Designing a minibinder against a Eubacteriales glutaredoxin

The target was a glutaredoxin from Eubacteriales, or possibly one domain of it, belonging to a family of small thiol-disulfide redox proteins. The site consisted largely of tyrosine-rich loops, with acidic and basic side chains among and beside them.

Target sequence: MEIILFEYPGCPYCRQAERIIKQLKEEHPEYQNIEITVIDEVEHPEIADQYQYYYTPCFFKDRTKLYEADPSWSEGEVKEKLNRMFQELAK

Starting sequence of the 91-residue minibinder: GIYLITIFVNGEPVEELEVRAYTAPEIRAAGRAVFEELRKRFGAESEEKEDQYSELFNFTIGALRDEAEDAALEAALDDDTTVLVRVRRLQ

Backbone model:
Amino acid sequence: MEIILFEYPGCPYCRQAERIIKQLKEEHPEYQNIEITVIDEVEHPEIADQYQYYYTPCFFKDRTKLYEADPSWSEGEVKEKLNRMFQELAK
Amino acid sequence: GIYLITIFVNGEPVEELEVRAYTAPEIRAAGRAVFEELRKRFGAESEEKEDQYSELFNFTIGALRDEAEDAALEAALDDDTTVLVRVRRLQ
């Protein structure tokens, strides 16, 4: 199972998501085995251009988008949505 | 659509990019080009500046996705430097 995360250096929403994912993995041991491959879209545009997304962070399983950031979301909303993503992946 | 993206530094145009923006990858690529130009010109060592590059990046993405006729966002990088990104539709 391969989960891909697209990001870029300096992305504030990516830093927020990383912090929240650490929290979720601490709170939920069943999430710790979920492996995420991180792709820097600036360093690897040839990979990023094969996927359809507008905002980072954006998570895919294979070619299916699981999560795409929205600048209007509160931190609580981000945590709720990331938790739902991890719940599904942990099944 | 076809867009002209102009980067101004302290009111002077310093870079122009003509881009295709019909698909999400094309829109992301246009945003990355703006982001990379800002990092090239002003450096990658300041988190505060990186946050401003990211804001201009996200602005570019939104303007292209929303098919704006003529949109601009200004950001102060430091006391002496103001950057403006203008996204204008050509076609």

All structures and effects on binding described here were inferred by computation, and none was measured.

The starting design met the target with two helices. On the first, binder Ala24 and Ile27 lay against target Tyr54, binder Arg28 and Arg32 formed salt bridges to target Glu41, and binder Phe35 covered target Tyr8 and Val42. On the second, binder Glu47 and Asp51 paired with target Arg15, binder Ser54 and Phe57 met target Tyr8, and binder Ile61 and Arg65 reached target Tyr54. Each step made substitutions in the current lead, the best binder up to that point.

The first step, Arg39→Leu/Ile61→Gly, gave a large predicted loss of binding. Binder Ile61 had rested against target Tyr54 and Tyr55, whereas binder Arg39 had only grazed target Pro9. The variant could not be placed reliably on the target. Glycine removes a hydrophobic side chain and tends to loosen a helix, which made it a plausible cause, although the two substitutions were not separated.

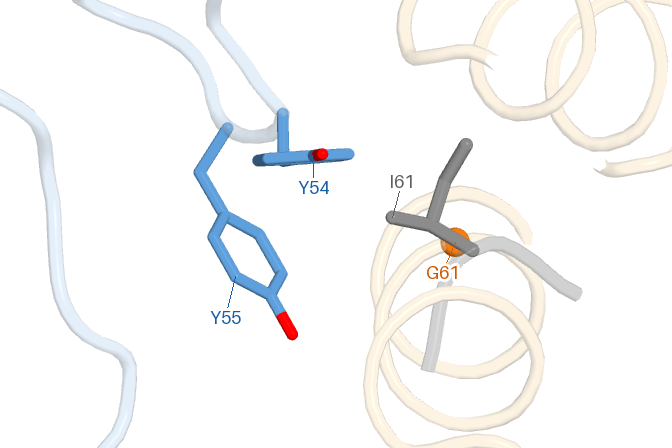
Binder Ile61→Gly beside target Tyr54 and Tyr55, with the old side chain in gray, the new residue in orange and target residues in blue. Each close-up shows one of several predicted models, with close polar atoms joined by dashes; the description keeps to bonds found in a majority of the models.

Arg39→Ala, in the first helix, was expected to reduce affinity. The faint contact with target Pro9 disappeared, and binder Ala24 and Pro25 left target Gln52. Meanwhile, binder Arg28 moved its hydrogen bond from the backbone of target Tyr54 to that of Tyr53 and gained a salt bridge to target Asp49, and binder Glu50 paired with target Arg15. This mixed exchange did not clearly explain the loss.

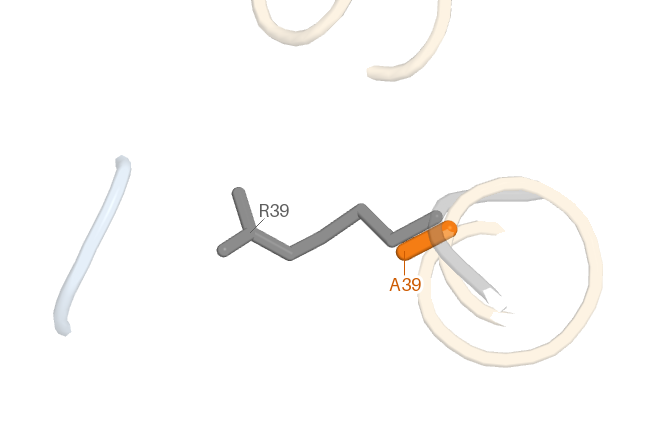
Binder Arg39→Ala, with the old binder superimposed on the new pose and no target residue near enough to draw.

Arg32→Leu/Glu47→Lys was predicted to diminish binding sharply. Binder Arg32 had formed salt bridges with target Glu41 and Asp49, whereas the leucine lay against target Tyr8. On the second helix, binder Glu47 had paired with target Arg15, but the lysine found no lasting partner. The binder also shifted on the target. Removing complementary charges in separate parts of the site, and putting a positive charge near an arginine, probably accounted for the result.

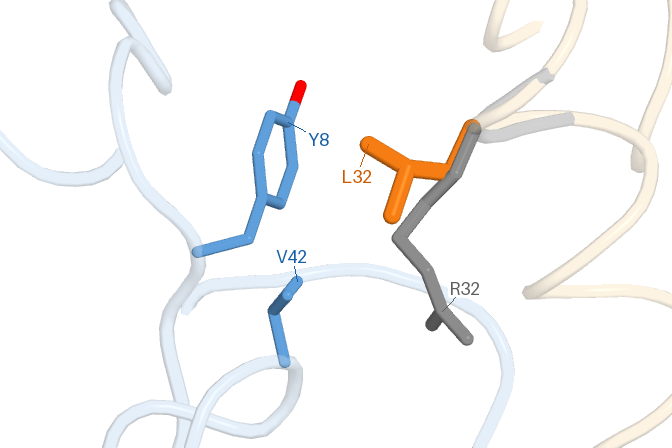
Binder Arg32→Leu with target Tyr8 and Val42, the old binder superimposed on the new pose.

With Phe35→Asn/Arg39→Leu came a predicted loss. The ring of binder Phe35 had covered target Tyr8 and Val42, and neither new residue in the first helix kept a stable contact. The rest of the interface rearranged as it had with Arg39→Ala. Since replacing that arginine alone had already been unfavorable, the loss could not be assigned to the missing ring.

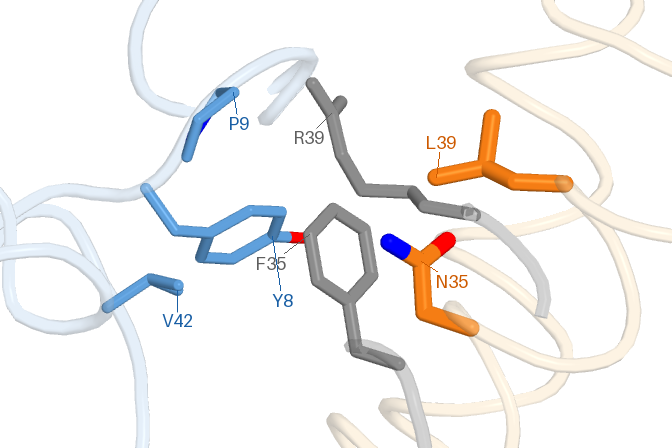
Binder Phe35→Asn/Arg39→Leu with target Tyr8, Pro9 and Val42.

Ala24→Tyr/Arg65→Met was expected to reduce affinity greatly. Both original residues had touched target Tyr54, one from each helix, and the alanine had also met target Gln52. No dependable arrangement of the complex emerged. A tyrosine may have been too bulky for the alanine's place, though the loss of charge at binder position 65 could also have mattered.

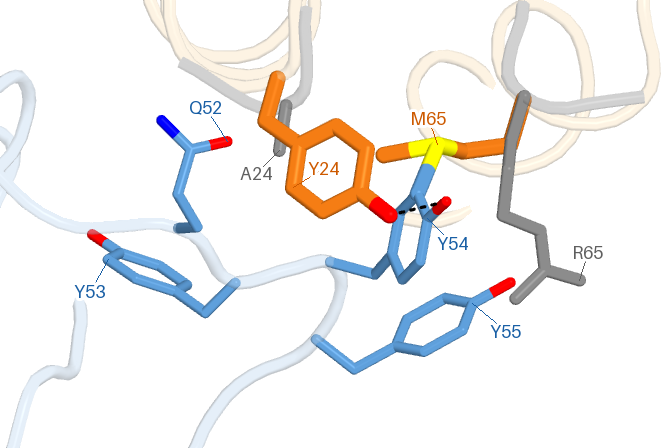
Binder Ala24→Tyr/Arg65→Met with target Gln52, Tyr53, Tyr54 and Tyr55.

Glu45→Asp/Phe57→Arg produced a predicted gain and replaced the starting design as the current lead. Binder residue 45, in a loop, made no persistent contact in either form. On the second helix, binder Arg57 kept the phenylalanine's contact with target Tyr8 and added a salt bridge to target Glu41. Arginine can lie along an aromatic ring while offering its charge to a carboxylate, so it seemed the likelier contributor. Binder Arg28 also rearranged, reaching target Asp49 and the backbone of target Ala48 and Tyr53. Both substitutions were carried forward.

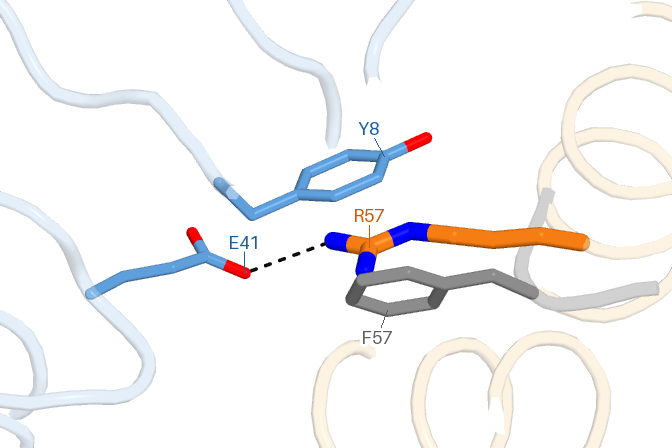
Binder Phe57→Arg with target Tyr8 and Glu41.

Arg28→Ile/Phe35→Tyr left predicted affinity about the same and was not kept. Binder Ile28 stayed against target Tyr53 and Tyr54 but gave up the arginine's salt bridges and backbone hydrogen bonds. Binder Tyr35 touched target Tyr8 and Val42, where the phenylalanine in the current lead touched target Tyr8 and Gly10. Binder Arg32 may have compensated, since it gained a salt bridge to target Asp49 and a hydrogen bond to the backbone of target Glu41.

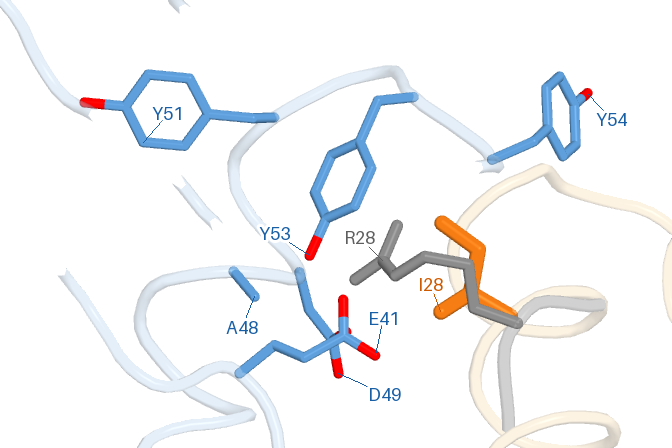
Binder Arg28→Ile with target Glu41, Ala48, Asp49, Tyr53 and Tyr54.

Asn58→Ile, on the second helix, was predicted to diminish binding. The asparagine had lain against target Tyr55 and Pro71, and the isoleucine kept these neighbors while also reaching target Tyr13. The contacts therefore did not explain the result, and touching more of the target was no guarantee of improvement.

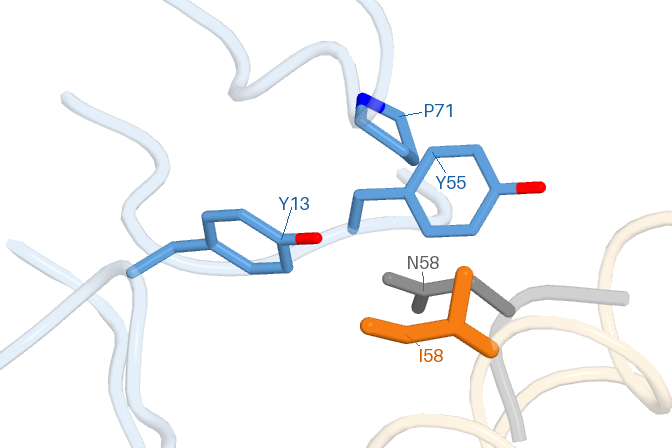
Binder Asn58→Ile with target Tyr13, Tyr55 and Pro71.

For Arg28→Ile/Ile61→Tyr, the predicted loss was large. The substitutions removed the polar network of binder Arg28 and enlarged the side chain facing target Tyr54 and Tyr55, and the binder's placement became uncertain. Because Arg28→Ile had been tolerated alongside Phe35→Tyr, crowding at binder position 61 was a reasonable suspicion, but the tyrosine there was never tested alone.

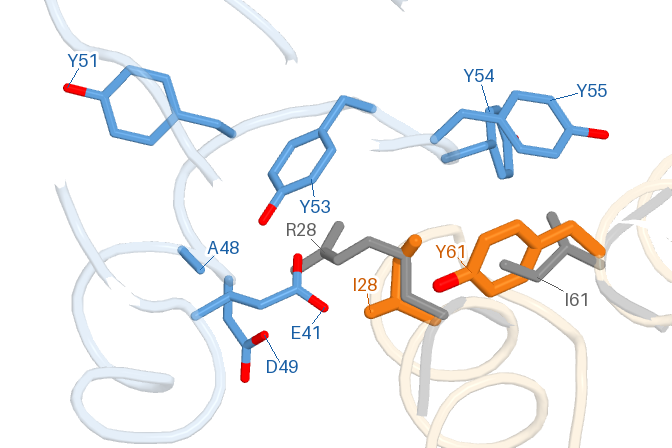
Binder Arg28→Ile/Ile61→Tyr superimposed on the earlier design's pose, with target Glu41, Asp49, Tyr53, Tyr54 and Tyr55.

Arg57→Tyr was expected to reduce affinity. The new ring still met target Tyr8 but could not form the salt bridge to target Glu41, and binder Asp51 lost its hold on target Pro12 and Arg15. This single substitution supported the idea that the charge at binder position 57 supplied something an aromatic contact did not.

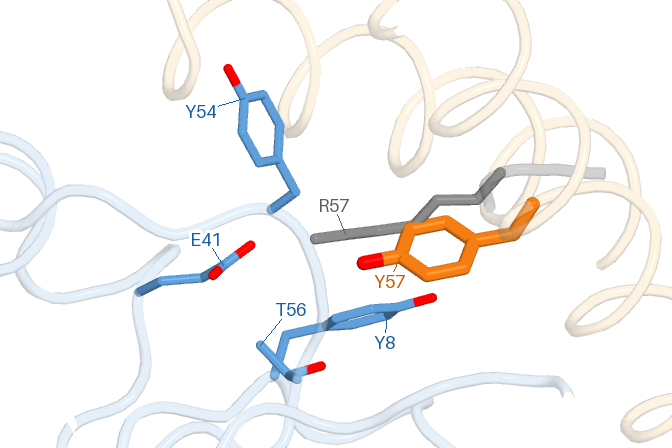
Binder Arg57→Tyr with target Tyr8, Glu41, Tyr54 and Thr56.

Ile27→Trp/Phe35→Leu brought a large predicted loss. Both first-helix positions stayed in contact, binder Trp27 with target Tyr54 and binder Leu35 with target Tyr8, though no longer with target Gly10. Elsewhere, despite some new contacts, binder Arg28 lost its salt bridge to target Glu41 and binder Asn58 left target Pro71. The bulky tryptophan may have disturbed the neighboring arginine, but the leucine could have contributed too.

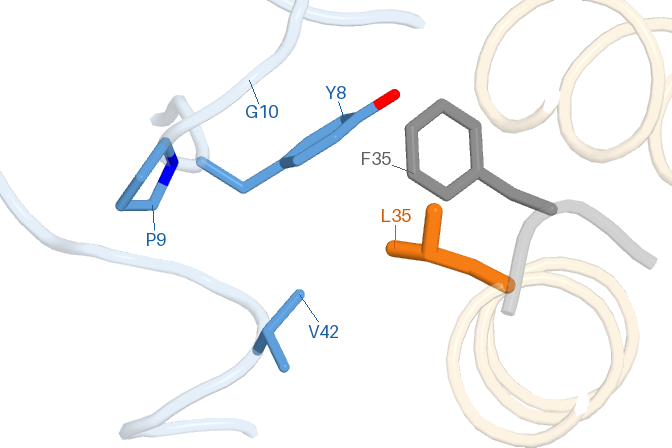
Binder Phe35→Leu with target Tyr8, Pro9, Gly10 and Val42.

Phe35→Asp was predicted to boost binding and became part of the current lead. Where the ring had lain against target Tyr8 and Gly10, the aspartate only brushed that tyrosine. However, binder Arg39, one helical turn away, gained a hydrogen bond to the backbone of target Pro9. The short acidic side chain may have made room for the arginine or helped orient it. The same bond had appeared in the unfavorable preceding step, so it was at most a partial explanation.

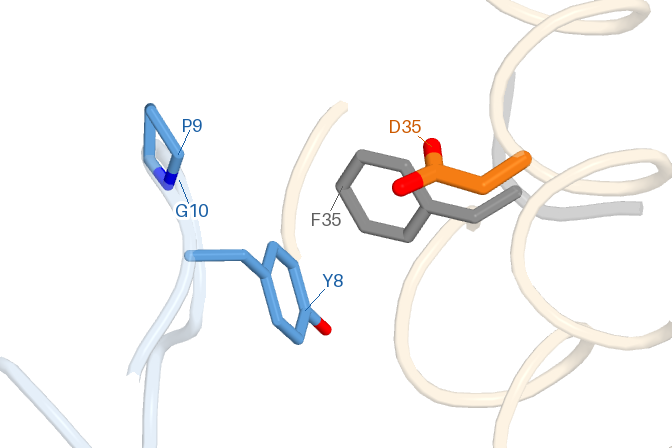
Binder Phe35→Asp with target Tyr8, Pro9 and Gly10.

Lys40→Glu/Arg65→Lys made no appreciable difference to predicted binding, and the current lead stood. Binder position 40, in the first helix, had no stable target partner with either charge. Binder Lys65 preserved the contact with target Tyr54 and also reached target Tyr55, consistent with one long, basic side chain standing in for another.

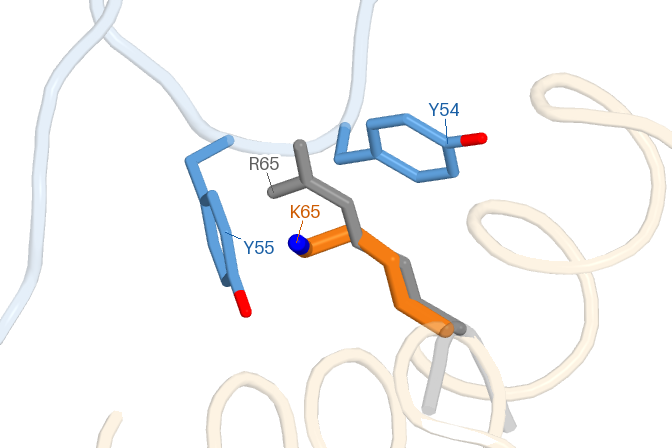
Binder Arg65→Lys with target Tyr54 and Tyr55.

Arg57→Tyr, now made in the binder carrying Asp35, was expected to reduce affinity severely. Again the contact with target Tyr8 survived while the salt bridge to target Glu41 vanished. Binder Arg32 picked up that glutamate, but binder Arg39 lost its bond to target Pro9 and binder Glu47 separated from target Arg15. These wider changes may explain why the penalty was greater than before.

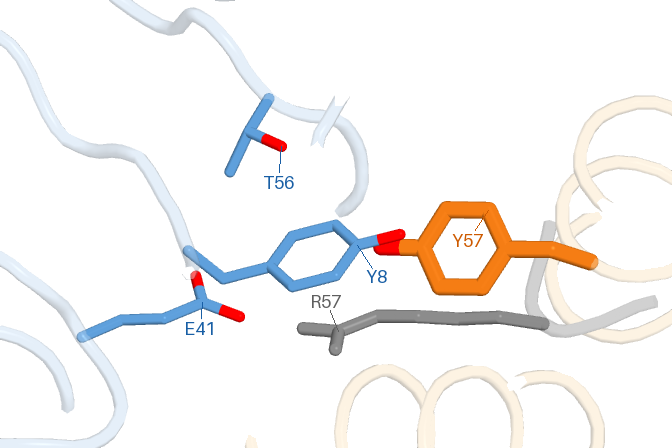
Binder Arg57→Tyr with target Tyr8, Glu41 and Thr56.

With Arg65→Lys alone, predicted affinity was essentially unchanged, and the substitution was not adopted. The lysine leaned on target Tyr54 as the arginine had. Binder Ala24 regained target Gln52 and binder Glu50 paired with target Arg15, without evident benefit.

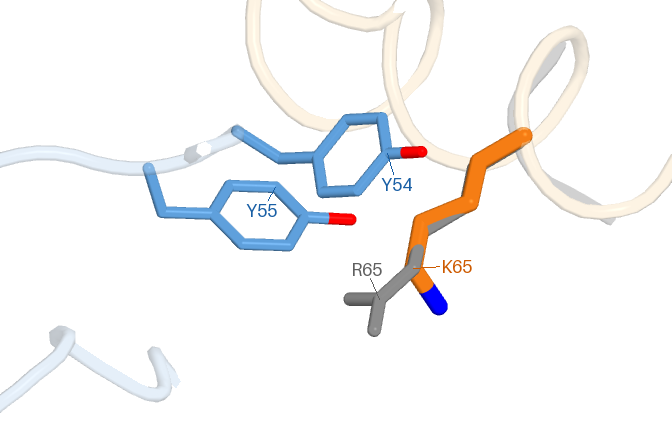
Binder Arg65→Lys beside target Tyr54 and Tyr55.

Ile27→Leu/Asn58→Glu led to a predicted loss. Binder Leu27 still touched target Tyr54, and binder Glu58 kept target Tyr55 while adding target Tyr13, but the salt bridge between binder Arg28 and target Glu41 broke. That bridge had also broken in the variant containing Ile27→Trp, while Asn58→Ile had been unfavorable by itself, so either substitution could have been responsible.

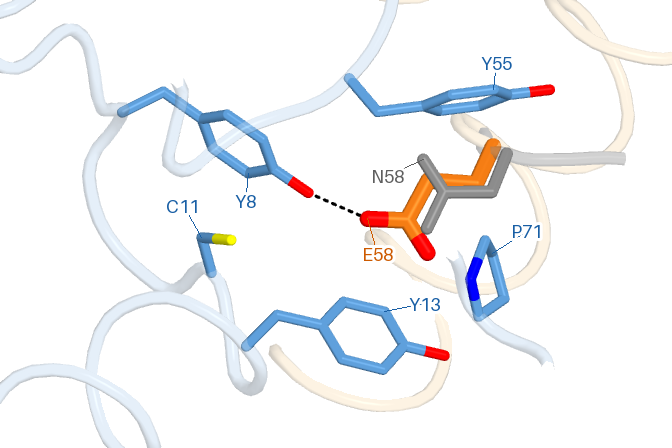
Binder Asn58→Glu with target Tyr8, Cys11, Tyr13, Tyr55 and Pro71.

Arg28→Phe was predicted to diminish binding drastically. The arginine had paired with target Glu41 and Asp49, hydrogen-bonded to the backbone of target Ala48 and Tyr53, and lain along target Tyr53 and Tyr54. With phenylalanine, no convincing complex was obtained. Lost polar contacts were probably only part of the reason, since isoleucine had been tolerated here in one pairing, and the rigid ring may also have fitted poorly.

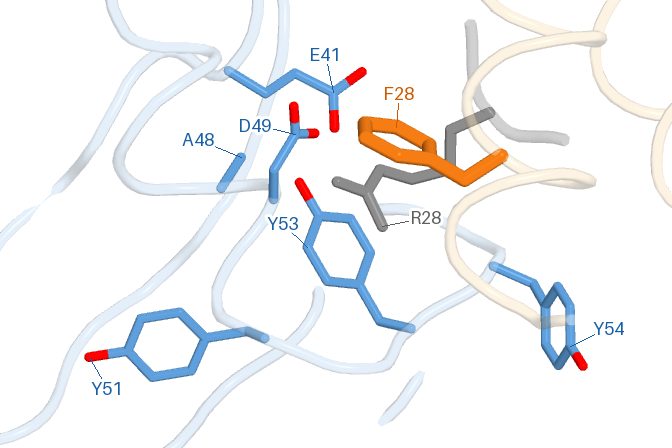
Binder Arg28→Phe with target Glu41, Ala48, Asp49, Tyr53 and Tyr54.

Glu50→Lys/Gly62→Ala, both on the second helix, gave a predicted loss. Binder Glu50 had skimmed target Gly10 and Arg15, and the lysine kept only the light contact with the glycine. Binder residue 62 just reached target Tyr55 in either form. Binder Glu47 also stopped lying against target Arg15, so repulsion between that arginine and the new lysine was plausible, though an effect of the alanine could not be excluded.

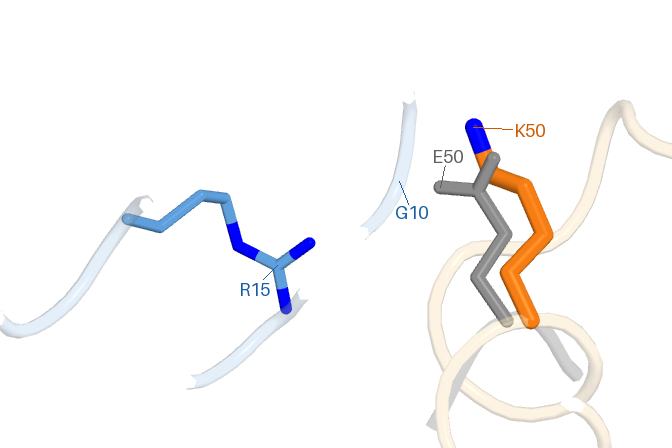
Binder Glu50→Lys with target Gly10 and Arg15.

The best design overall carried Phe35→Asp/Glu45→Asp/Phe57→Arg. Together these substitutions were expected to enhance affinity over the start, and the interface was modelled with confidence.

Final sequence: GIYLITIFVNGEPVEELEVRAYTAPEIRAAGRAVDEELRKRFGADSEEKEDQYSELRNFTIGALRDEAEDAALEAALDDDTTVLVRVRRLQ

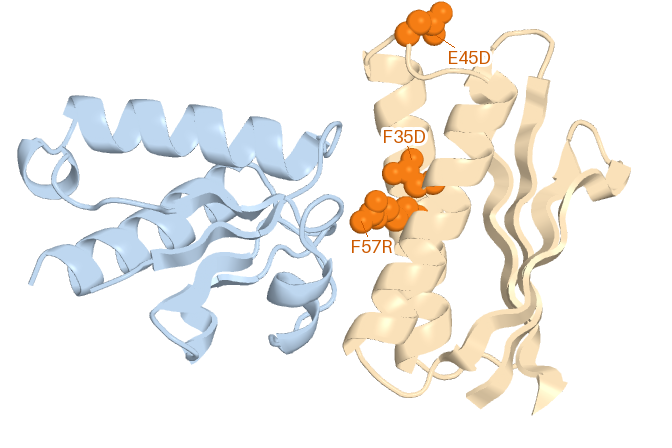
The whole final complex, with the target in pale blue, the binder in pale orange and the side chains that differ from the start as orange spheres.

Against this target, the predictions favored arginines where acids and tyrosines lay together. Binder Arg57 joined target Tyr8 and Glu41, while binder Arg28 engaged target Glu41, Asp49, Tyr53, Tyr54 and the nearby backbone. Around target Tyr54 and Tyr55, the preferred binder kept a small Ala24, aliphatic Ile27 and Ile61, a compact polar Asn58, and a long basic residue at 65, where lysine served about equally well. Target Arg15 was met by acids at binder positions 47 and 51. Near target Tyr8 and Pro9, the predictions favored aspartate over phenylalanine at binder position 35, with hydrogen bonds coming from binder Arg39 and the untested Ser54.

The predictions argued against tyrosine at binder position 57, phenylalanine at 28, isoleucine at 58 and alanine at 39. Less certainly, because the evidence came from paired substitutions, they also disfavored bulky rings at binder positions 24, 27 and 61, glycine at 61, leucine at 32, and lysines facing target Arg15.